The starting design was a 72-residue minibinder against an MmcQ/YjbR family DNA-binding protein from Fructilactobacillus fructivorans.

Target: MQTRDDVIKYIKKQFDVEPDHPFKEYPQYLAFRHKDDQKWFALIMDVPKDRLGLDGTDEIDVLDVKVDPDVAGLLKQSKGYLPAYHMNKEHWITIVLGDVDSKQVQKMIKDSFKMTQ

Starting design: MTPRERRKAALLRAQNKEDYKLMLLSARLEEAQRRAKAGGATPEIREEIRETKRLRGEVKAIFEQIERQLAQ

Here is the predicted structure of the unmutated complex.
């Protein structure tokens, strides 16, 4: 899971879910929702690095997923995990795509999907 | 769907709406803060920042209240 396209393909294959564009002001932001009740379980955003507390101003793709609050604090100590950008920082985490192992990203997506069922 | 399952589903939908509100308020706050830094914090921009922060706090409080109800 190194690109937003990898995530889109994985979620389509795993859950038969297509993203939508809920934010007109942010045309590159993608939301992934459960089909039955429209709850969000993942969000992809293109974000300037300095807004994430990283060096530089280049835009990078990040993935927000819901997490157990007890786990969120531990994950933030690892490379590629950041405090949730724009989402509730106690219940969501931001993943820098390409900085976290692909199988771990898949697990984080599955866990978020399950938590929001 | 049982009544218990219906109540839980309604609470989770309400919580998801708070997630949406928080996203919008966070983006609005960030833009107001950037405008203040770039062009100076007029009284109007300062009030927008203060009010948006207050609304974000209320959204978080509602989220946590729903969380407690789900735990019951």
């Amino acid at each position: 899971m190194q690109t937003r396209d990898d995530v889109i393909k994985y979620i389509k294959k795993q859950f038969d879910v297509e993203p939508d564009h809920p934010f007109k002001e942010y045309p590159q932001y993608l939301a992934f929702r459960h089909k039955d009740d429209q709850k969000w379980f993942a969000l992809i955003m293109d974000v300037p690095k300095d807004r994430l507390g990283l060096d530089g101003t280049d835009e990078i793709d990040v993935l927000d997923v819901k997490v157990d609050p007890d786990v969120a604090g531990l994950l933030k100590q690892s490379k590629g995990y950041l405090p949730a950008y724009h989402m509730n920082k106690e219940h969501w985490i931001t993943i820098v795509l390409g900085d976290v192992d692909s199988k771990q990203v898949q697990k984080m997506i599955k866990d978020s999907f399950k938590m929001t069922q | 769907m049982t009544p218990r399952e219906r109540r839980k589903a309604a609470l989770l939908r309400a919580q998801n709406k708070e997630d949406y509100k928080l996203m919008l308020l966070s983006a609005r706050l960030e833009e107001a803060q950037r405008r203040a830094k770039a062009g100076g914090a007029t009284p109007e921009i300062r009030e927008e920042i203060r009010e948006t922060k207050r609304l974000r706090g209320e959204v978080k409080a509602i989220f946590e209240q729903i969380e407690r109800q789900l735990a019951q």

All structures and binding outcomes here were computed, and none was measured. The binder's first helix ran from the target's D37–W40 loop, across a patch including F23, Y29 and M87, to R51, Y85 and H86. Its second helix touched target H91. This design served as the current lead until a variant bettered it.

## Trial 1: D19L

Binder D19, in the first helix, lay against target M87 and hydrogen-bonded to W92. Placed in the current lead, D19L shifted predicted binding very unfavorably. No reliable pose emerged, but leucine cannot form that hydrogen bond, which may explain the loss.

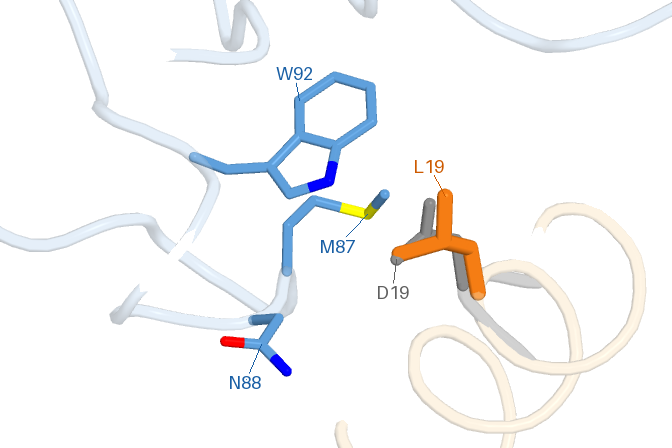
D19L overlaid on the earlier pose, with the old side chain gray, the new one orange, and target M87, N88 and W92 blue. In every panel, a dashed line is a polar contact in that particular model; the text follows the consensus of the predictions, so the two can differ.

## Trial 2: N16A, Y20T, E30D, F63L

Binder N16 hydrogen-bonded to the target's W40 backbone, while Y20 touched target F23 and W40, E30 paired with target R51, and F63 met target H91. Should the binder carry all four replacements, its affinity was expected to fall steeply. The variant could not be placed with confidence. Every side chain had become smaller, suggesting lost reach, though none could be blamed alone.

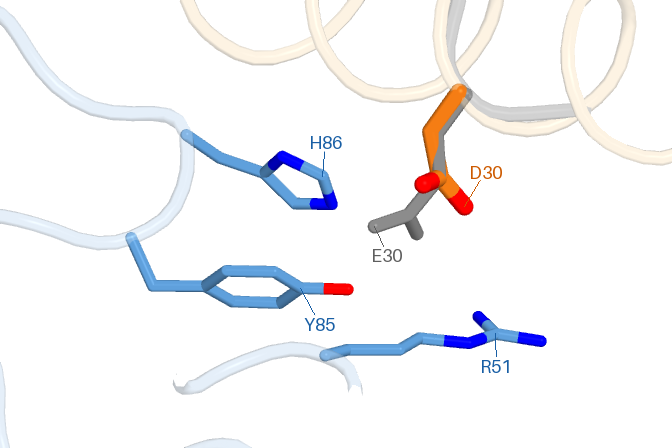
E30D overlaid on the earlier pose, beside target R51, Y85 and H86.

## Trial 3: Y20W, E31W

Binder Y20 rested on target F23 and W40, whereas E31 only grazed target Y26 and R51. With both tryptophans in place, predicted binding fell. The pose was too uncertain to show whether either bulky ring caused crowding.

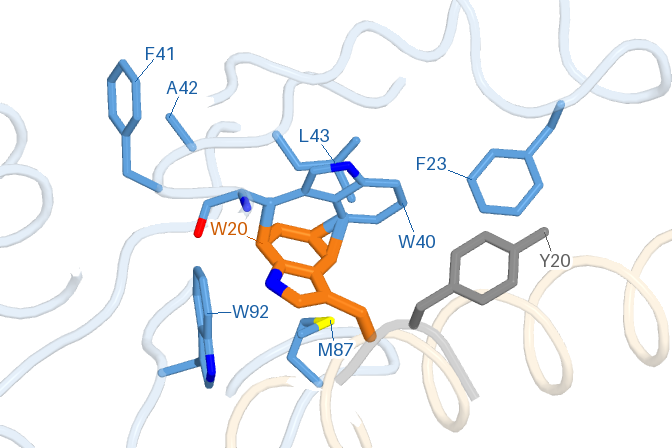
Y20W among target residues including F23, W40 and M87.

## Trial 4: E30L

Binder E30 formed a salt bridge with target R51, hydrogen-bonded to Y85 and lay against H86. The computed effect of E30L on binding was strongly detrimental. No dependable pose resulted, but the site probably needed the carboxylate, whose polar bonds leucine cannot supply.

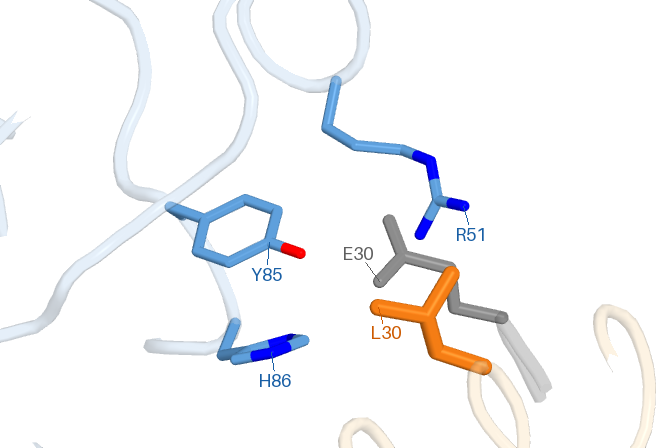
E30L with target R51, Y85 and H86.

## Trial 5: E30S

This replacement exchanged the same glutamate, partner to target R51 and Y85, for a small polar residue. In the current lead, E30S shifted modelled binding sharply downward. The pose was again unresolved. Polarity alone seemed insufficient, since serine lacks both the charge and the length of glutamate.

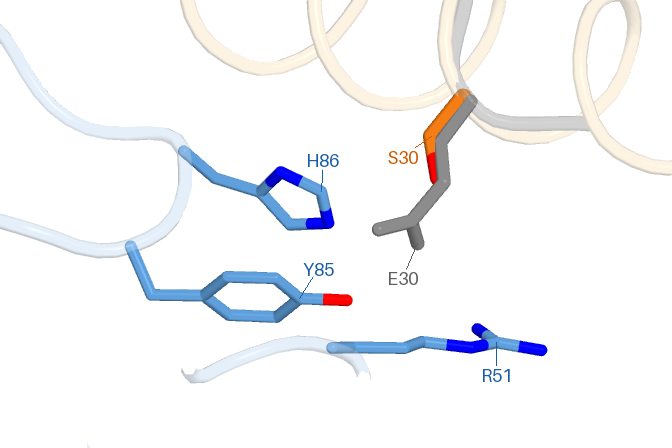
E30S overlaid on the earlier pose, near target R51, Y85 and H86.

## Trial 6: A9R

Binder A9, early in the first helix, made no lasting contact with the target. Should the binder carry A9R, its affinity was predicted to rise. The arginine formed a salt bridge with target D36, probably helping by reaching an acidic loop that alanine could not engage. This variant became the current lead.

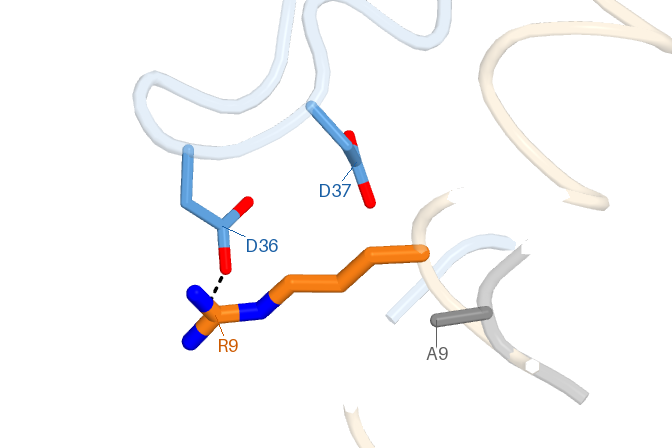
A9R with target D36 and D37.

## Trial 7: K8Q, R9H, R13N, Y20G

Binder K8 had no steady partner, while R9 paired with target D36, R13 touched target D37, and Y20 lay on target F23 and W40. With these replacements in place, predicted binding fell greatly.

Binder Q8 stayed unengaged, H9 hydrogen-bonded to the target's Q117 backbone, N13 bonded to target K39, and G20 scarcely reached target W40. The new bonds apparently could not offset losing the salt bridge and the aromatic packing.

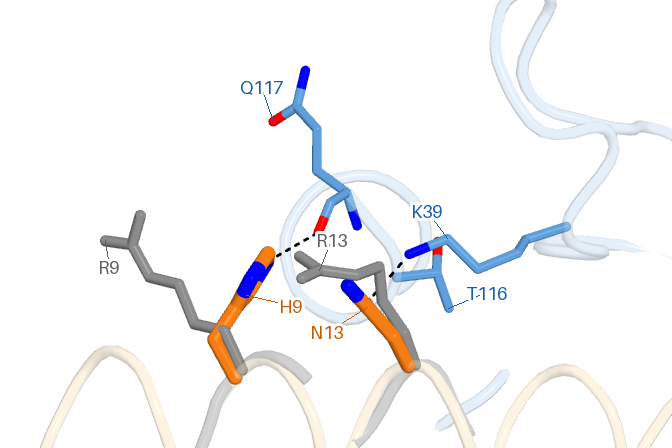
R9H and R13N near target K39, T116 and Q117, with the old binder overlaid on the new pose.

## Trial 8: L22N, F63T

Binder L22 and the second helix's F63 both touched target N88, and F63 also reached target H91. The predicted effect of the pair was highly detrimental. Binder N22 hydrogen-bonded to the target's H86 backbone, while binder S26 lost its bond there. T63 kept target N88 but lost H91. Reduced nonpolar cover over this loop may have contributed.

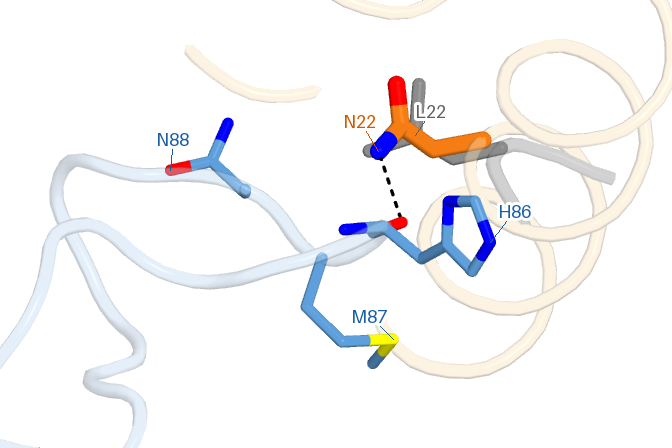
L22N with target H86, M87 and N88.

## Trial 9: L24A, S26M, E30F, R34P

Binder L24 touched target F23, S26 bonded to the target's H86 backbone, and E30 and R34 both met target R51. Placed in the current lead, the set shifted computed binding far for the worse. No trustworthy pose emerged. Losing E30 had already been costly alone, and proline may also have disturbed the helix.

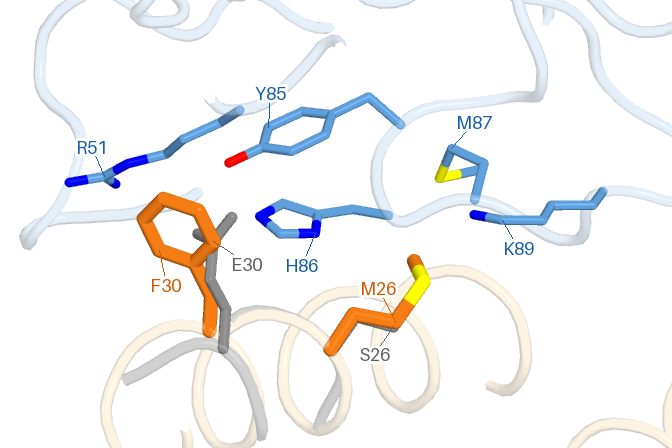
E30F and S26M overlaid on the earlier pose, near target R51, Y85 and H86.

## Trial 10: L12R, Q15E, N16D, Y20V

Binder L12 and N16 touched target K39, Q15 bonded to target K66, and N16 and Y20 contacted target W40. Should the binder carry these replacements, a large drop in affinity was expected.

The pose moved. Binder D16 formed salt bridges with target K39 and K66, but R12 and E15 made little contact, V20 kept only target W40, and R9 lost target D36. The new charge pairs seemingly did not repay those losses.

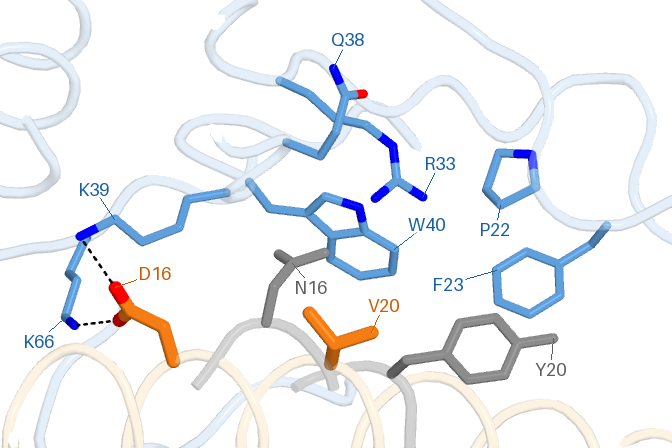
N16D and Y20V among target residues including F23, K39, W40 and K66.

## Trial 11: L22V, A27Q, E64R, E67R

Binder L22 touched target N88, and A27 sat against target Y26 and H86. On the second helix, E64 lay near the like-charged target E90, and E67 met target H91. With all four replacements in place, modelled binding fell steeply. Without a reliable pose, the contacts offered no explanation.

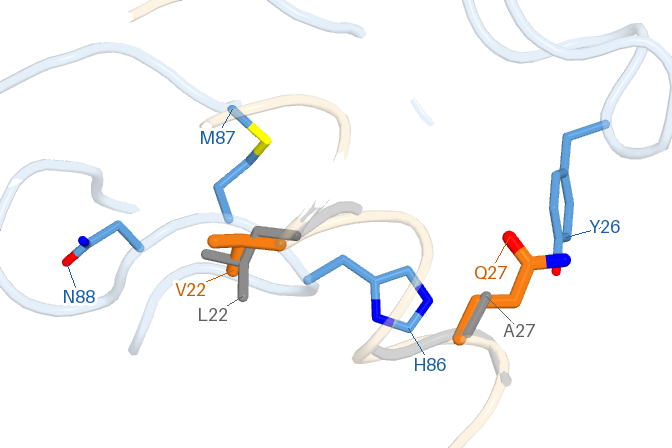
A27Q and L22V overlaid on the earlier pose, beside target Y26, H86, M87 and N88.

## Trial 12: N16Y, D19Y

Binder N16 bonded to the target's W40 backbone, and D19, a helical turn away, lay against target M87 and W92. The effect of the two tyrosines on predicted binding was severely detrimental. Placement was uncertain, though large rings may have fitted poorly where short polar side chains had sat.

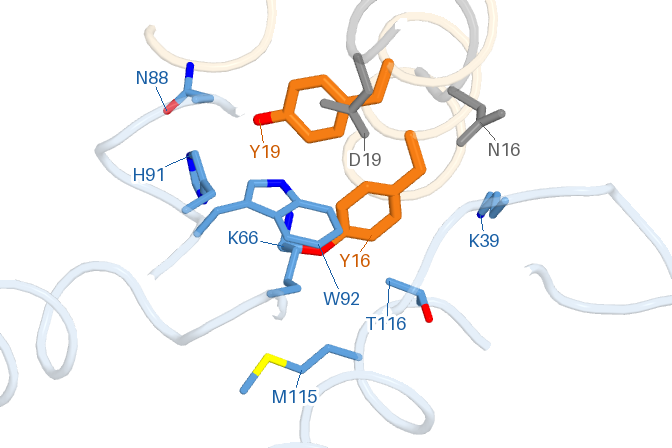
D19Y and N16Y among target residues including K39, K66 and W92.

## Trial 13: L12V

Binder L12 rested on target K39. Placed in the current lead, L12V left predicted binding about where it was. Valine touched target D37 and K39, and binder K8 gained a salt bridge to target D37 as R9 lost its own to target D36. These exchanges may have balanced out, and the replacement was not kept.

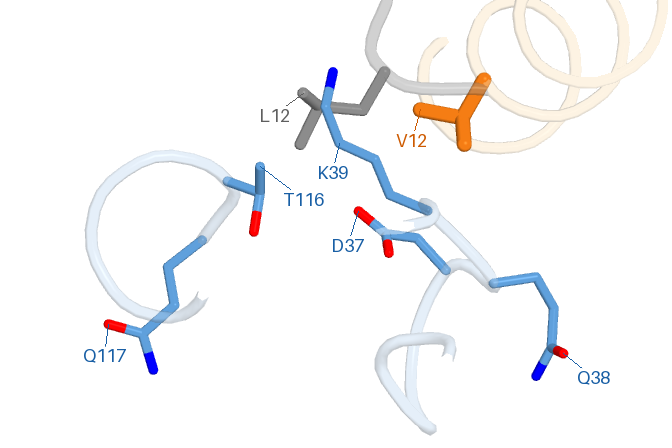
L12V near target D37, Q38 and K39.

## Trial 14: K8R, M23L

Binder K8 lacked a steady contact, while M23 sat centrally against target F23, Y29, M45 and H86. Should the binder carry both replacements, its affinity was predicted to rise greatly.

Binder R8 hydrogen-bonded to the backbone of target M115 and Q117, and L23 nestled against target F23, W40, H86 and M87. Arginine's guanidinium group may have secured the target's C-terminal end, and the less flexible leucine may have suited the nonpolar patch, but their shares were not separated. Both entered the current lead.

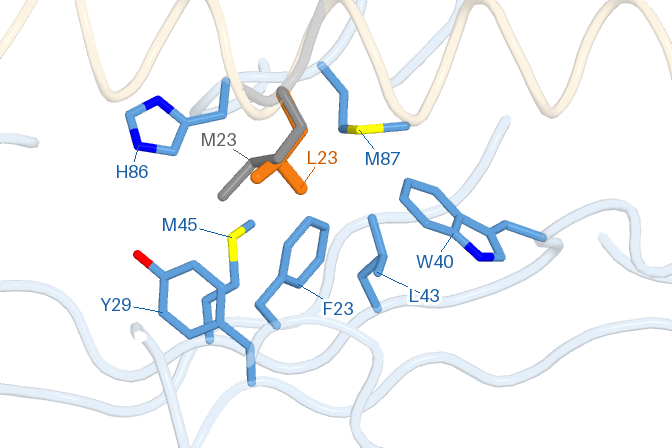
M23L among target residues including F23, W40, H86 and M87.

## Trial 15: L23F, E31K, K60L, F63D

Binder L23 touched target F23, W40, H86 and M87, and E31 had no stable partner. On the second helix, K60 grazed target N88, and F63 lay on target N88 and H91. With these replacements in place, predicted binding rose.

Binder F23 contacted target F23, Y26, Y29, L43, M45 and H86, a largely aromatic and nonpolar lining suited to a phenyl ring. Binder K31 paired with target E25, while L60 touched target N88 and D63 hydrogen-bonded to it. Together these gains apparently outweighed the bonds that binder N16 and S26 lost to the target's W40 and H86 backbone. All four replacements were carried forward.

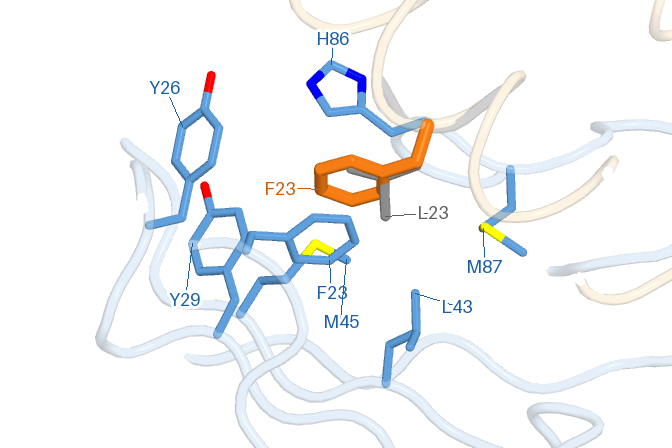
L23F among target residues including F23, Y26, Y29, L43 and M45.

## Trial 16: D19V, S26I

Binder D19 now formed a salt bridge with target K39 and touched W40 and M87, while binder S26 lay against target H86. The computed effect of the pair was strongly detrimental. The binder shifted, with V19 on target W40 and I26 on target F23 and H86, and R8 lost its bond to target M115. Removing the aspartate was a plausible cause, given D19L, although the bulkier isoleucine could have contributed.

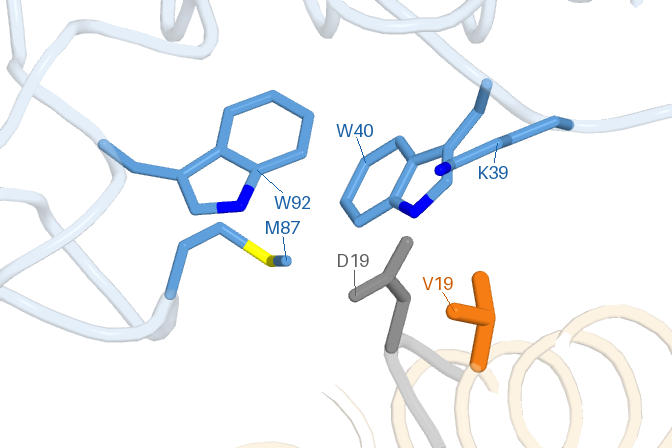
D19V with target K39, W40, M87 and W92.

## Trial 17: N16L, L24W

Binder N16 bonded to the target's Q38 backbone and touched K39, and binder L24 met target F23. Placed in the current lead, the pair left modelled binding essentially unchanged. L16 lay on target Q38 and W40, and W24 spread over target F23, E25 and Y26, but binder K31 lost its salt bridge. Added packing perhaps offset the lost polar bonds. Neither replacement was kept.

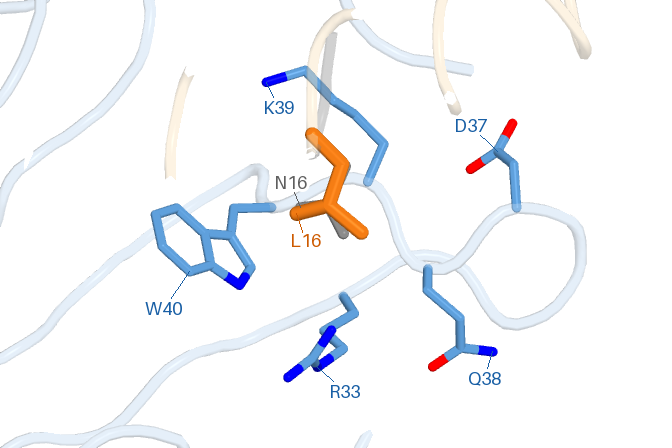
N16L near target Q38, K39 and W40.

## The best design and the target's preferences

The best design came from trial 15, with predicted binding far above the start. It differed from the start by K8R, A9R, M23F, E31K, K60L and F63D.

Final design: MTPRERRRRALLRAQNKEDYKLFLLSARLEKAQRRAKAGGATPEIREEIRETKRLRGEVLAIDEQIERQLAQ

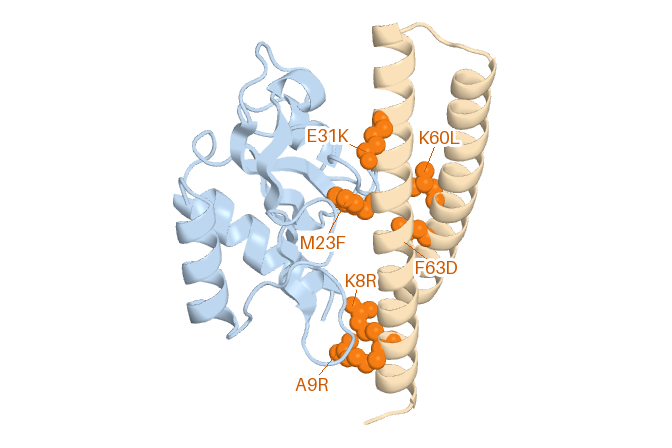
The final complex, with the target pale blue, the binder pale orange and the side chains that differ from the start as orange spheres.

The predictions favored a helix with a nonpolar center flanked by matched charges. At the center, the best designs had leucine or phenylalanine at binder position 23 and kept Y20 against target F23 and W40. Every variant replacing Y20 fared worse, though always with other changes present. The clearest requirements were binder D19, near target K39 and M87, and binder E30, reaching target R51 and Y85.

At the edges, the predictions favored arginine at binder position 9, facing target D36 and D37. Binder R8 at the target's C-terminal end, K31 opposite target E25, and L60 and D63 beside target N88 were supported only in combination. Binder positions 12, 16 and 24 tolerated some nonpolar replacements without gain. The changes to avoid were nonpolar or aromatic residues at binder position 19, loss of the long acidic side chain at 30 and, less certainly, small residues at 20.